Swapping side chains in a minibinder against an F5/8 type C domain

The target is an F5/8 type C domain-containing protein from Salegentibacter.

Target sequence: MNKNDDAEKIIDADENSVWTKQGKLPQEVIVDLGKTYNLKGFTYLPQQSRWLQGVIADYEFMLSENGKQWQKVSEGEFSNIKNNPIEQLIEFKTTKARYFKFVGKRSADDTEVFGIAEIGVITE

Starting minibinder: GRIERVLEEIREIMAEYEPQLLALVEEVGDPAFADFAKRNFYRRRGNYLRDAAEAETEAELDEYSPAPVRYRVEDMMRRFRALARRRMQ

This is the structural model for those sequences.
Amino acid sequence: MNKNDDAEKIIDADENSVWTKQGKLPQEVIVDLGKTYNLKGFTYLPQQSRWLQGVIADYEFMLSENGKQWQKVSEGEFSNIKNNPIEQLIEFKTTKARYFKFVGKRSADDTEVFGIAEIGVITE
Amino acid sequence: GRIERVLEEIREIMAEYEPQLLALVEEVGDPAFADFAKRNFYRRRGNYLRDAAEAETEAELDEYSPAPVRYRVEDMMRRFRALARRRMQ
């Protein structure tokens, strides 16, 4: 996948092709990158199954240096992601952080599933 | 049967757009963009073929007839072009 700081992804794609969480949205995933990086974006690859359950359409992305105090660096809607569940690439103002939080506020088909095939950050 | 015909039509549509993808990748001249666009284009192709091959009803297979597939591929190409514009600035 992206080879820059691969530790910054929820990388379980090789063992599990999809990470899902059932339950009422919004839901979130928090990742500890292990050290502080200068982050300038994130990538989200939605679930690739035929039914596309848990493909997130409305999101928030937050960063933290300590895992306790969070700064929202991006929010919005992934345009037409239901019809084109390609990898989303979202850039934001470079921000120092060790942790990120990806919040799934709504799935594209309005189901109560939060699905991620890949998620990661872009450094520098 | 119908499934085989649909699979062949998907392949033909994707082959129609592939030169446009490769031309865009060459124009942008950025390896990161090239990797991103190709990765997504071929992943979508594989998923269309898989989903059509595994369709259990005619209604499911209809979603992979030429018009719906063309709509999705054209939208994807528009997204690649939008990203390309930002990269060339």

All structures and binding effects described here are computed predictions, not experimental measurements.

The first candidate makes the swaps Ala32→Leu/Asp51→Phe in the binder's second helix, and is predicted to improve binding. Ala32 has no lasting contact, whereas leucine reaches target Glu8, Ile10 and Ile122. Phe51 gives up the aspartate's backbone hydrogen bond to target Arg50 but lies against both that residue and Ser49. Extra nonpolar packing plausibly helps, though this comparison cannot divide the credit. Both swaps are kept, and this design becomes the parent, the best so far and the base for further changes.

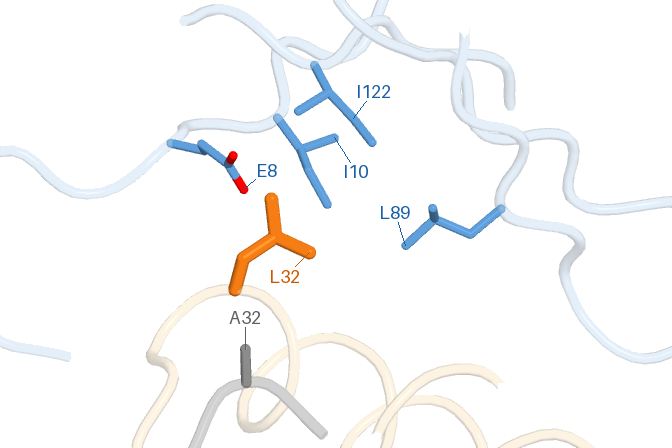
Ala32→Leu, with the old side chain in gray, the new in orange, and target Glu8, Ile10, Leu89 and Ile122 in blue. In every panel, a dashed line is a polar contact in that particular model; the text follows the consensus of the predictions, so the two can differ.

With Tyr64→Arg/Met76→Ile, in the third and fourth helices, the modelled interface deteriorates. Position 64 only grazes target Arg50 in either form. Ile76 keeps methionine's contact with target Ile86 and adds Asn84, but binder Arg79 stops resting on Ile86. A branched side chain may fit this helical site less well than flexible methionine, although either swap could be responsible. The parent stays.

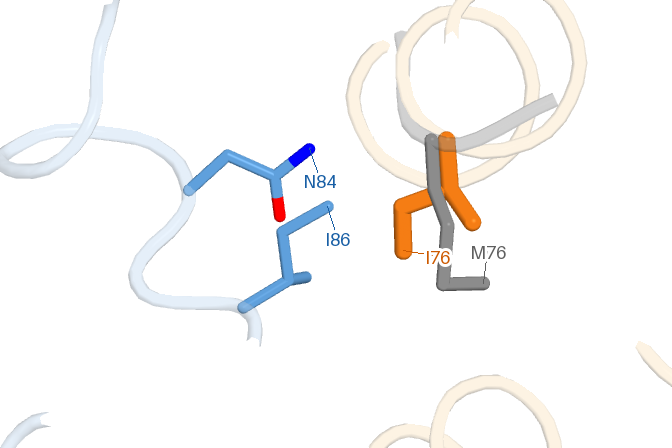
Met76→Ile beside target Asn84 and Ile86.

Glu56→Phe/Asp75→Glu, in a loop and the fourth helix, is expected to reduce affinity sharply. Glu56 has no stable partner, and phenylalanine merely brushes target Arg50. Asp75 hydrogen bonds to target Asn84, while glutamate makes only glancing contact with Asn80 and Asn84. The backbone hydrogen bond between binder Arg72 and target Asn84 also goes. Glutamate may be too long for this polar cluster, but its effect is not isolated. Neither swap is kept.

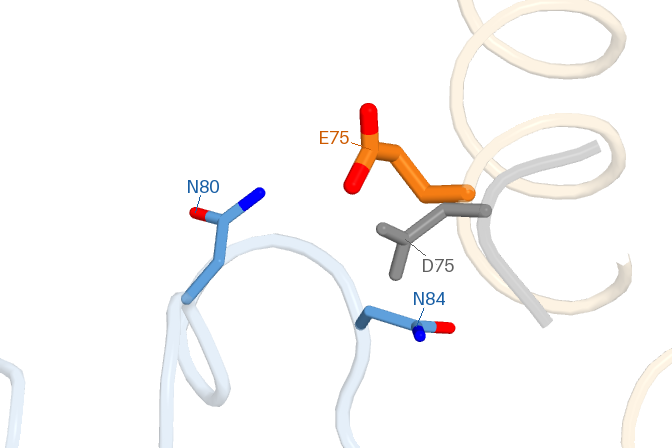
Asp75→Glu with target Asn80 and Asn84.

Arg44→Gln, alone in the second helix, is expected to enhance affinity. Glutamine preserves the hydrogen bond to target Gln48 and the contact with Ile86, while letting go of Pro85. Elsewhere, binder Phe36 meets target Thr43, binder Tyr71 meets target Asn83, and binder Asp75 gains a hydrogen bond to target Asn80. A shorter, neutral side chain may let the surrounding surfaces settle together. This candidate becomes the parent.

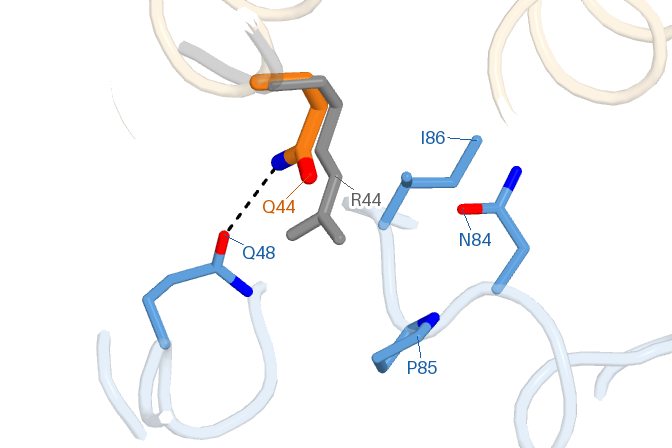
Arg44→Gln among target Gln48, Asn84, Pro85 and Ile86.

Glu54→Gln/Arg87→Pro is predicted to impair binding severely. In the second helix, Gln54 turns a faint contact with target Arg50 into a backbone hydrogen bond. In the fourth, proline removes Arg87's salt bridges to target Glu8 and Glu91, and binder Leu32 also loses touch with Glu8. Proline is the likelier cause, since it both deletes a complementary charge and tends to disrupt helices. The pair is discarded.

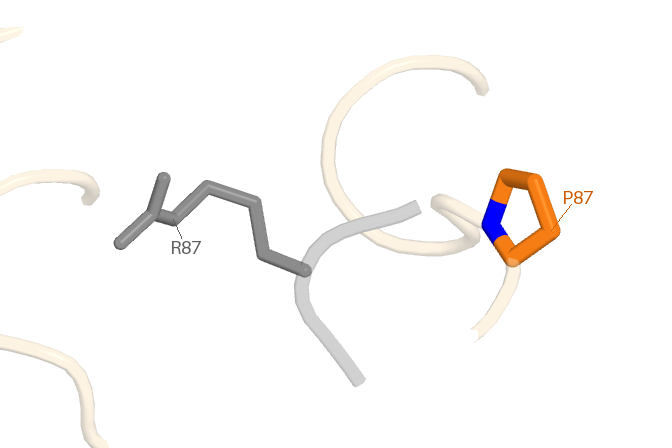
Arg87→Pro, with the old binder laid onto the new pose.

Phe51→Met/Arg86→Glu leaves predicted binding about the same. Methionine covers target Ser49 and Arg50 as the ring does, adding a backbone hydrogen bond to Arg50. In the fourth helix, Glu86 replaces a salt bridge to target Glu91 with a nearby like charge. That would normally be unfavorable, so either the bridge matters little or the swaps offset each other. The parent is retained.

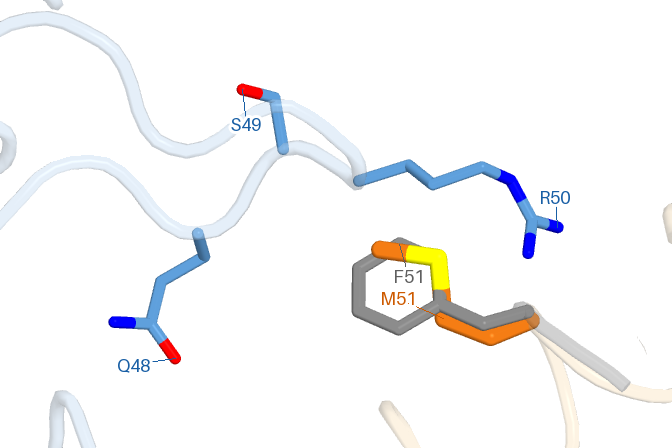
Phe51→Met next to target Gln48, Ser49 and Arg50.

The modelled interface deteriorates markedly with Gln44→Arg/Arg86→Leu. The restored Arg44 still bonds to target Gln48 and touches Pro85 again, but the contacts with target Thr43 and Asn83 that arrived with glutamine disappear. Leu86 cannot form the salt bridge to target Glu91 and finds no other partner. Undoing the earlier gain probably explains part of the drop, and leucine may add to it. Neither swap goes forward.

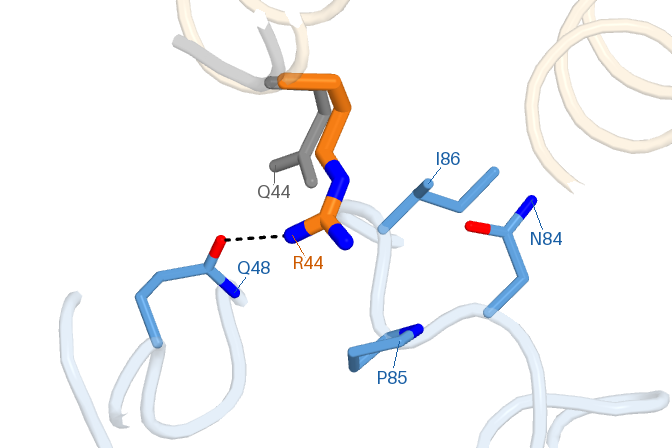
Gln44→Arg with target Gln48, Asn84, Pro85 and Ile86.

Tyr64→Gln, in the third helix, makes no appreciable difference to expected affinity. Ring and amide alike only skim target Arg50, suggesting that this position contributes little to the interface. The parent keeps its tyrosine.

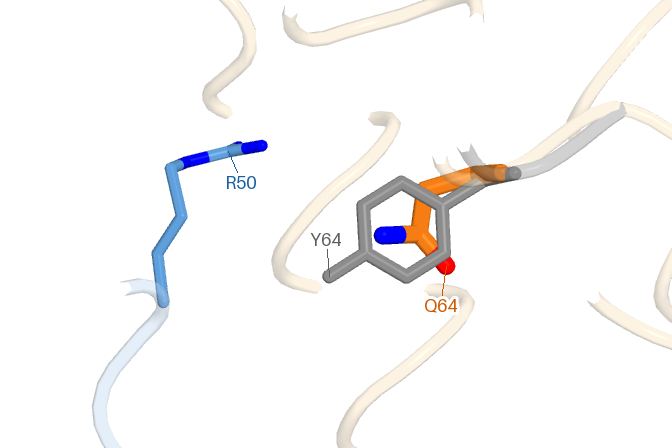
Tyr64→Gln near target Arg50.

The second-helix pair Asp35→Thr/Glu54→Gln leaves the modelled interface about as good as before, and is not adopted. Thr35 loses a faint contact with target Ile10, and position 54 stays at the fringe of target Arg50. Binder Arg39 gains contact with target Ile10 and a salt bridge to Asp12, without evident benefit. Tolerance of Gln54 here strengthens the suspicion that Pro87 caused the earlier loss.

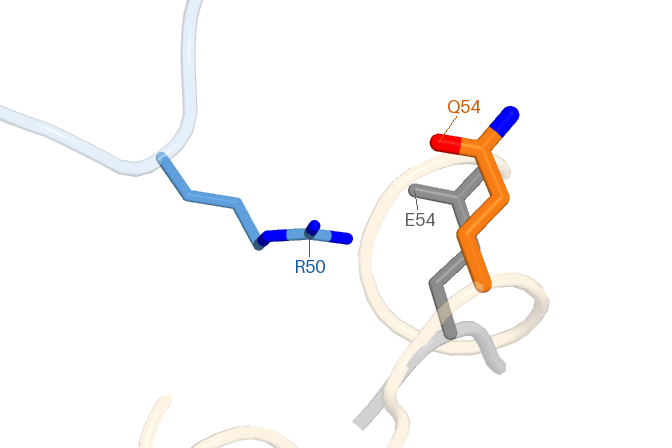
Glu54→Gln near target Arg50.

Asp75→Ala is expected to reduce affinity greatly. Alanine's methyl group cannot make the aspartate's hydrogen bonds to target Asn80 and Asn84, and binder Tyr71 loses its own bond to Asn80. Together with the glutamate candidate, this suggests that the target's amides need a hydrogen bond acceptor held at just the distance aspartate provides. Asp75 stays.

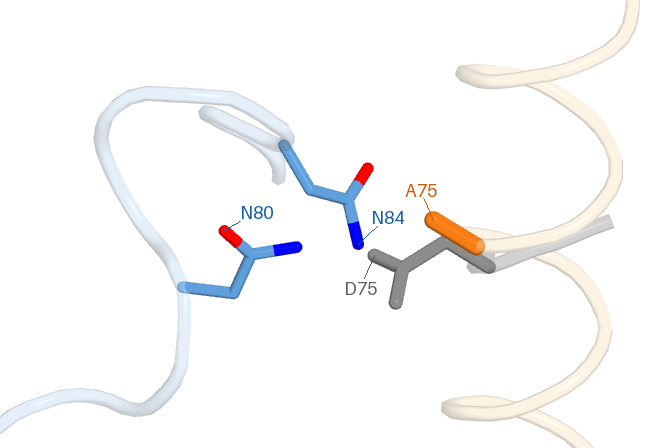
Asp75→Ala facing target Asn80 and Asn84.

Leu83→Lys, in the fourth helix, is predicted to impair binding substantially. Lysine still lies against target Leu89 and even hydrogen bonds to its backbone, but binder Phe36 loses contact with target Thr43 and Gln88. The cost of placing a charge against a hydrophobic patch probably outweighs the new bond. The parent keeps leucine.

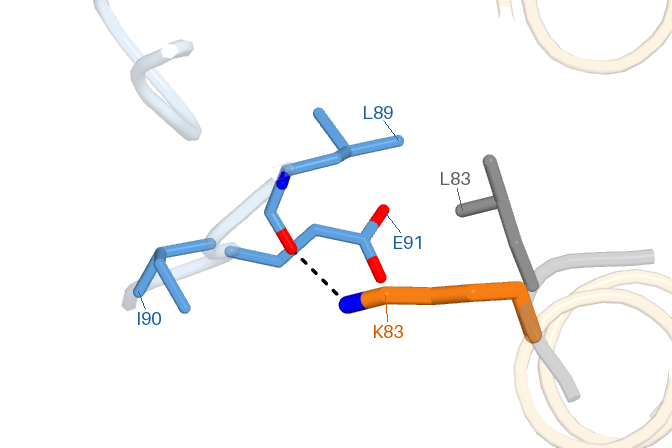
Leu83→Lys alongside target Leu89, Ile90 and Glu91.

On its own, Phe51→Met leaves expected affinity essentially unchanged. Methionine again rests on target Ser49 and Arg50 with an added backbone hydrogen bond, while binder Arg43 slips away from target Gln48. Either nonpolar side chain seems to serve, and Phe51 remains. This also implies that methionine was not hiding a large penalty from Arg86→Glu, so that salt bridge appears dispensable.

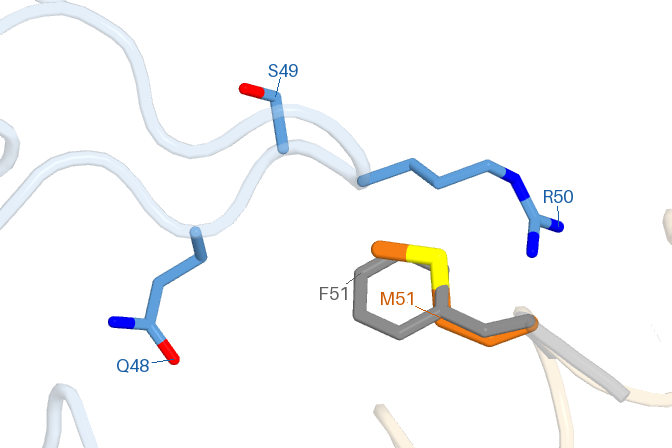
Phe51→Met with target Gln48, Ser49 and Arg50.

Predicted binding holds steady with Glu26→Ala in the first helix. Neither side chain engages the target consistently, so removing the charge has little to act on. The swap is not carried forward.

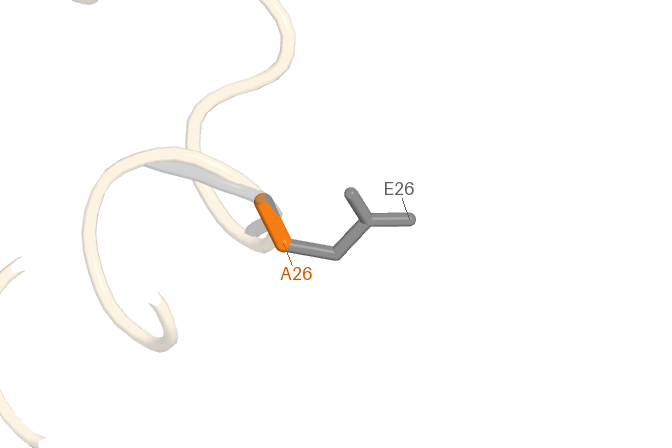
A close view of Glu26→Ala on the binder.

With Phe51→Asn/Tyr71→Gly, the modelled interface deteriorates. The small, polar Asn51 no longer covers target Ser49 and Arg50. Glycine, in the fourth helix, gives up tyrosine's hydrogen bond to target Asn80 and its packing against Asn83, and may loosen the helix too. Binder Gln44 also loses its bond to target Gln48. Both swaps strip away contacts, so neither can be singled out, and the parent stands.

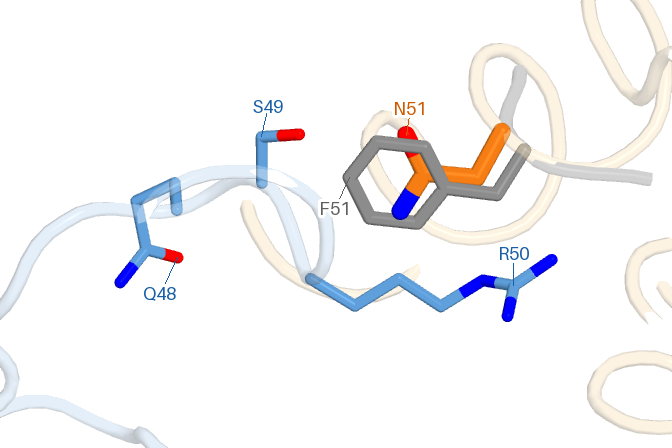
Phe51→Asn beside target Gln48, Ser49 and Arg50.

Leu32→Glu/Asp35→Glu is expected to reduce affinity. Where leucine nestles against target Glu8, Ile10 and Ile122, glutamate only grazes Lys40 and Ile122. Glu35 loses an already marginal contact with target Ile10. An acid at position 32 seems poorly matched to isoleucines flanked by another acid, although the second swap may contribute. Both are dropped.

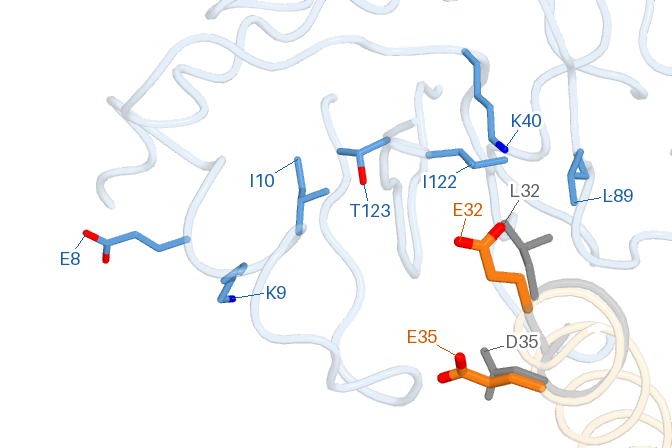
Leu32→Glu/Asp35→Glu with nearby target residues including Glu8, Ile10, Lys40 and Ile122.

Asn40→Tyr, in the second helix, is predicted to impair binding drastically. The parent's asparagine sits against target Glu87 and hydrogen bonds to it. With tyrosine, the binder cannot be placed reliably, so there are no new contacts to interpret. The ring may simply be too large for the space. Asn40 is retained.

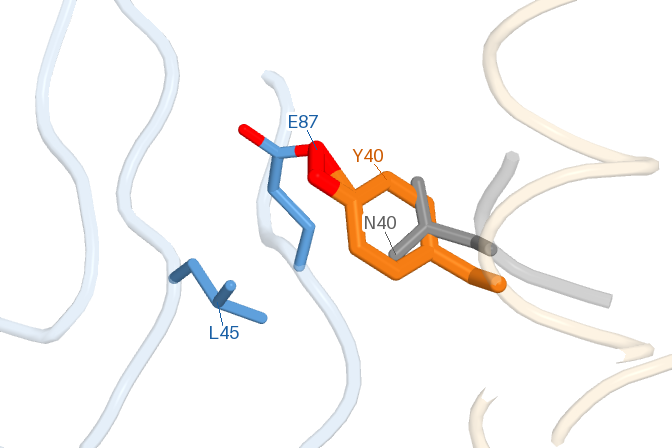
Asn40→Tyr with target Leu45 and Glu87.

Leu32→Tyr is expected to reduce affinity. Tyrosine keeps contact with target Glu8 but loses Ile10 and Ile122, and binder Phe36 comes away from target Thr43 and Gln88. Alongside alanine and glutamate, this points to a site that prefers a medium-sized aliphatic side chain. Leucine stays in the parent.

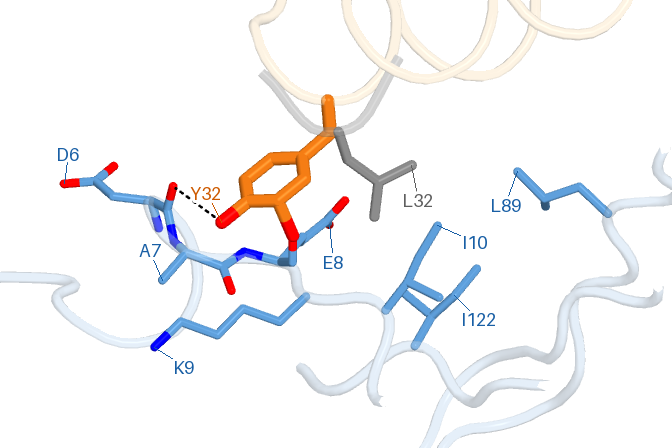
Leu32→Tyr amid target residues including Glu8, Ile10, Leu89 and Ile122.

With Arg43→Trp in the second helix, the modelled interface deteriorates. Arginine lies along target Leu45 and Gln48 and forms a salt bridge with Glu87. Tryptophan touches and hydrogen bonds to Gln48 but forfeits the other interactions. A flexible chain with a positive tip apparently suits this mixed surface better than a rigid ring, and the swap is set aside.

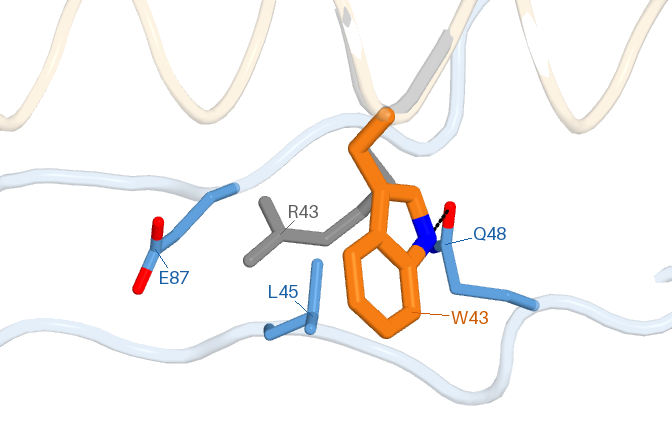
Arg43→Trp next to target Leu45, Gln48 and Glu87.

The best design overall carries Ala32→Leu/Arg44→Gln/Asp51→Phe. It is predicted to bind far better than the starting minibinder, and its interface is modelled with confidence.

Its sequence is: GRIERVLEEIREIMAEYEPQLLALVEEVGDPLFADFAKRNFYRQRGNYLRFAAEAETEAELDEYSPAPVRYRVEDMMRRFRALARRRMQ

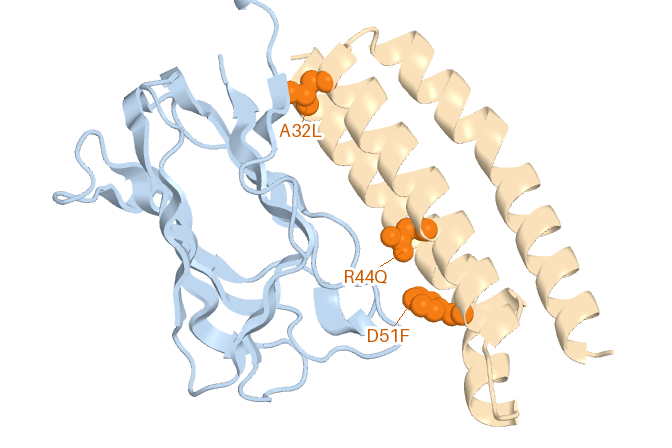
The whole final complex, with the target in pale blue, the binder in pale orange and the side chains that differ from the start as orange spheres.

The predictions favor a binder that meets this target mainly through its second and fourth helices, with nonpolar side chains at a few packing sites. Binder Leu32 suits target Ile10 and Ile122, while binder Phe36 and Leu83 cover target Leu89. At binder position 51, phenylalanine and methionine do about equally well against target Ser49 and Arg50.

At the polar sites, the predictions favor closely matched length and chemistry: aspartate at binder position 75 for target Asn80 and Asn84, glutamine over arginine at 44 for target Gln48, and a compact asparagine at 40 with arginine at 43 for target Glu87. Binder Tyr71, bonded to target Asn80, and binder Arg87, paired with target Glu8 and Glu91, also look worth keeping, though the evidence comes from paired swaps. Binder positions 26 and 64 tolerate the single swaps tried.

The modelled results argue against charges at binder positions 32 and 83, large rings at 32, 40 and 43, shortening or probably lengthening Asp75, and, less certainly, proline or glycine in the fourth helix. An added hydrogen bond is not enough to improve predicted binding when it comes at the expense of the packing around it.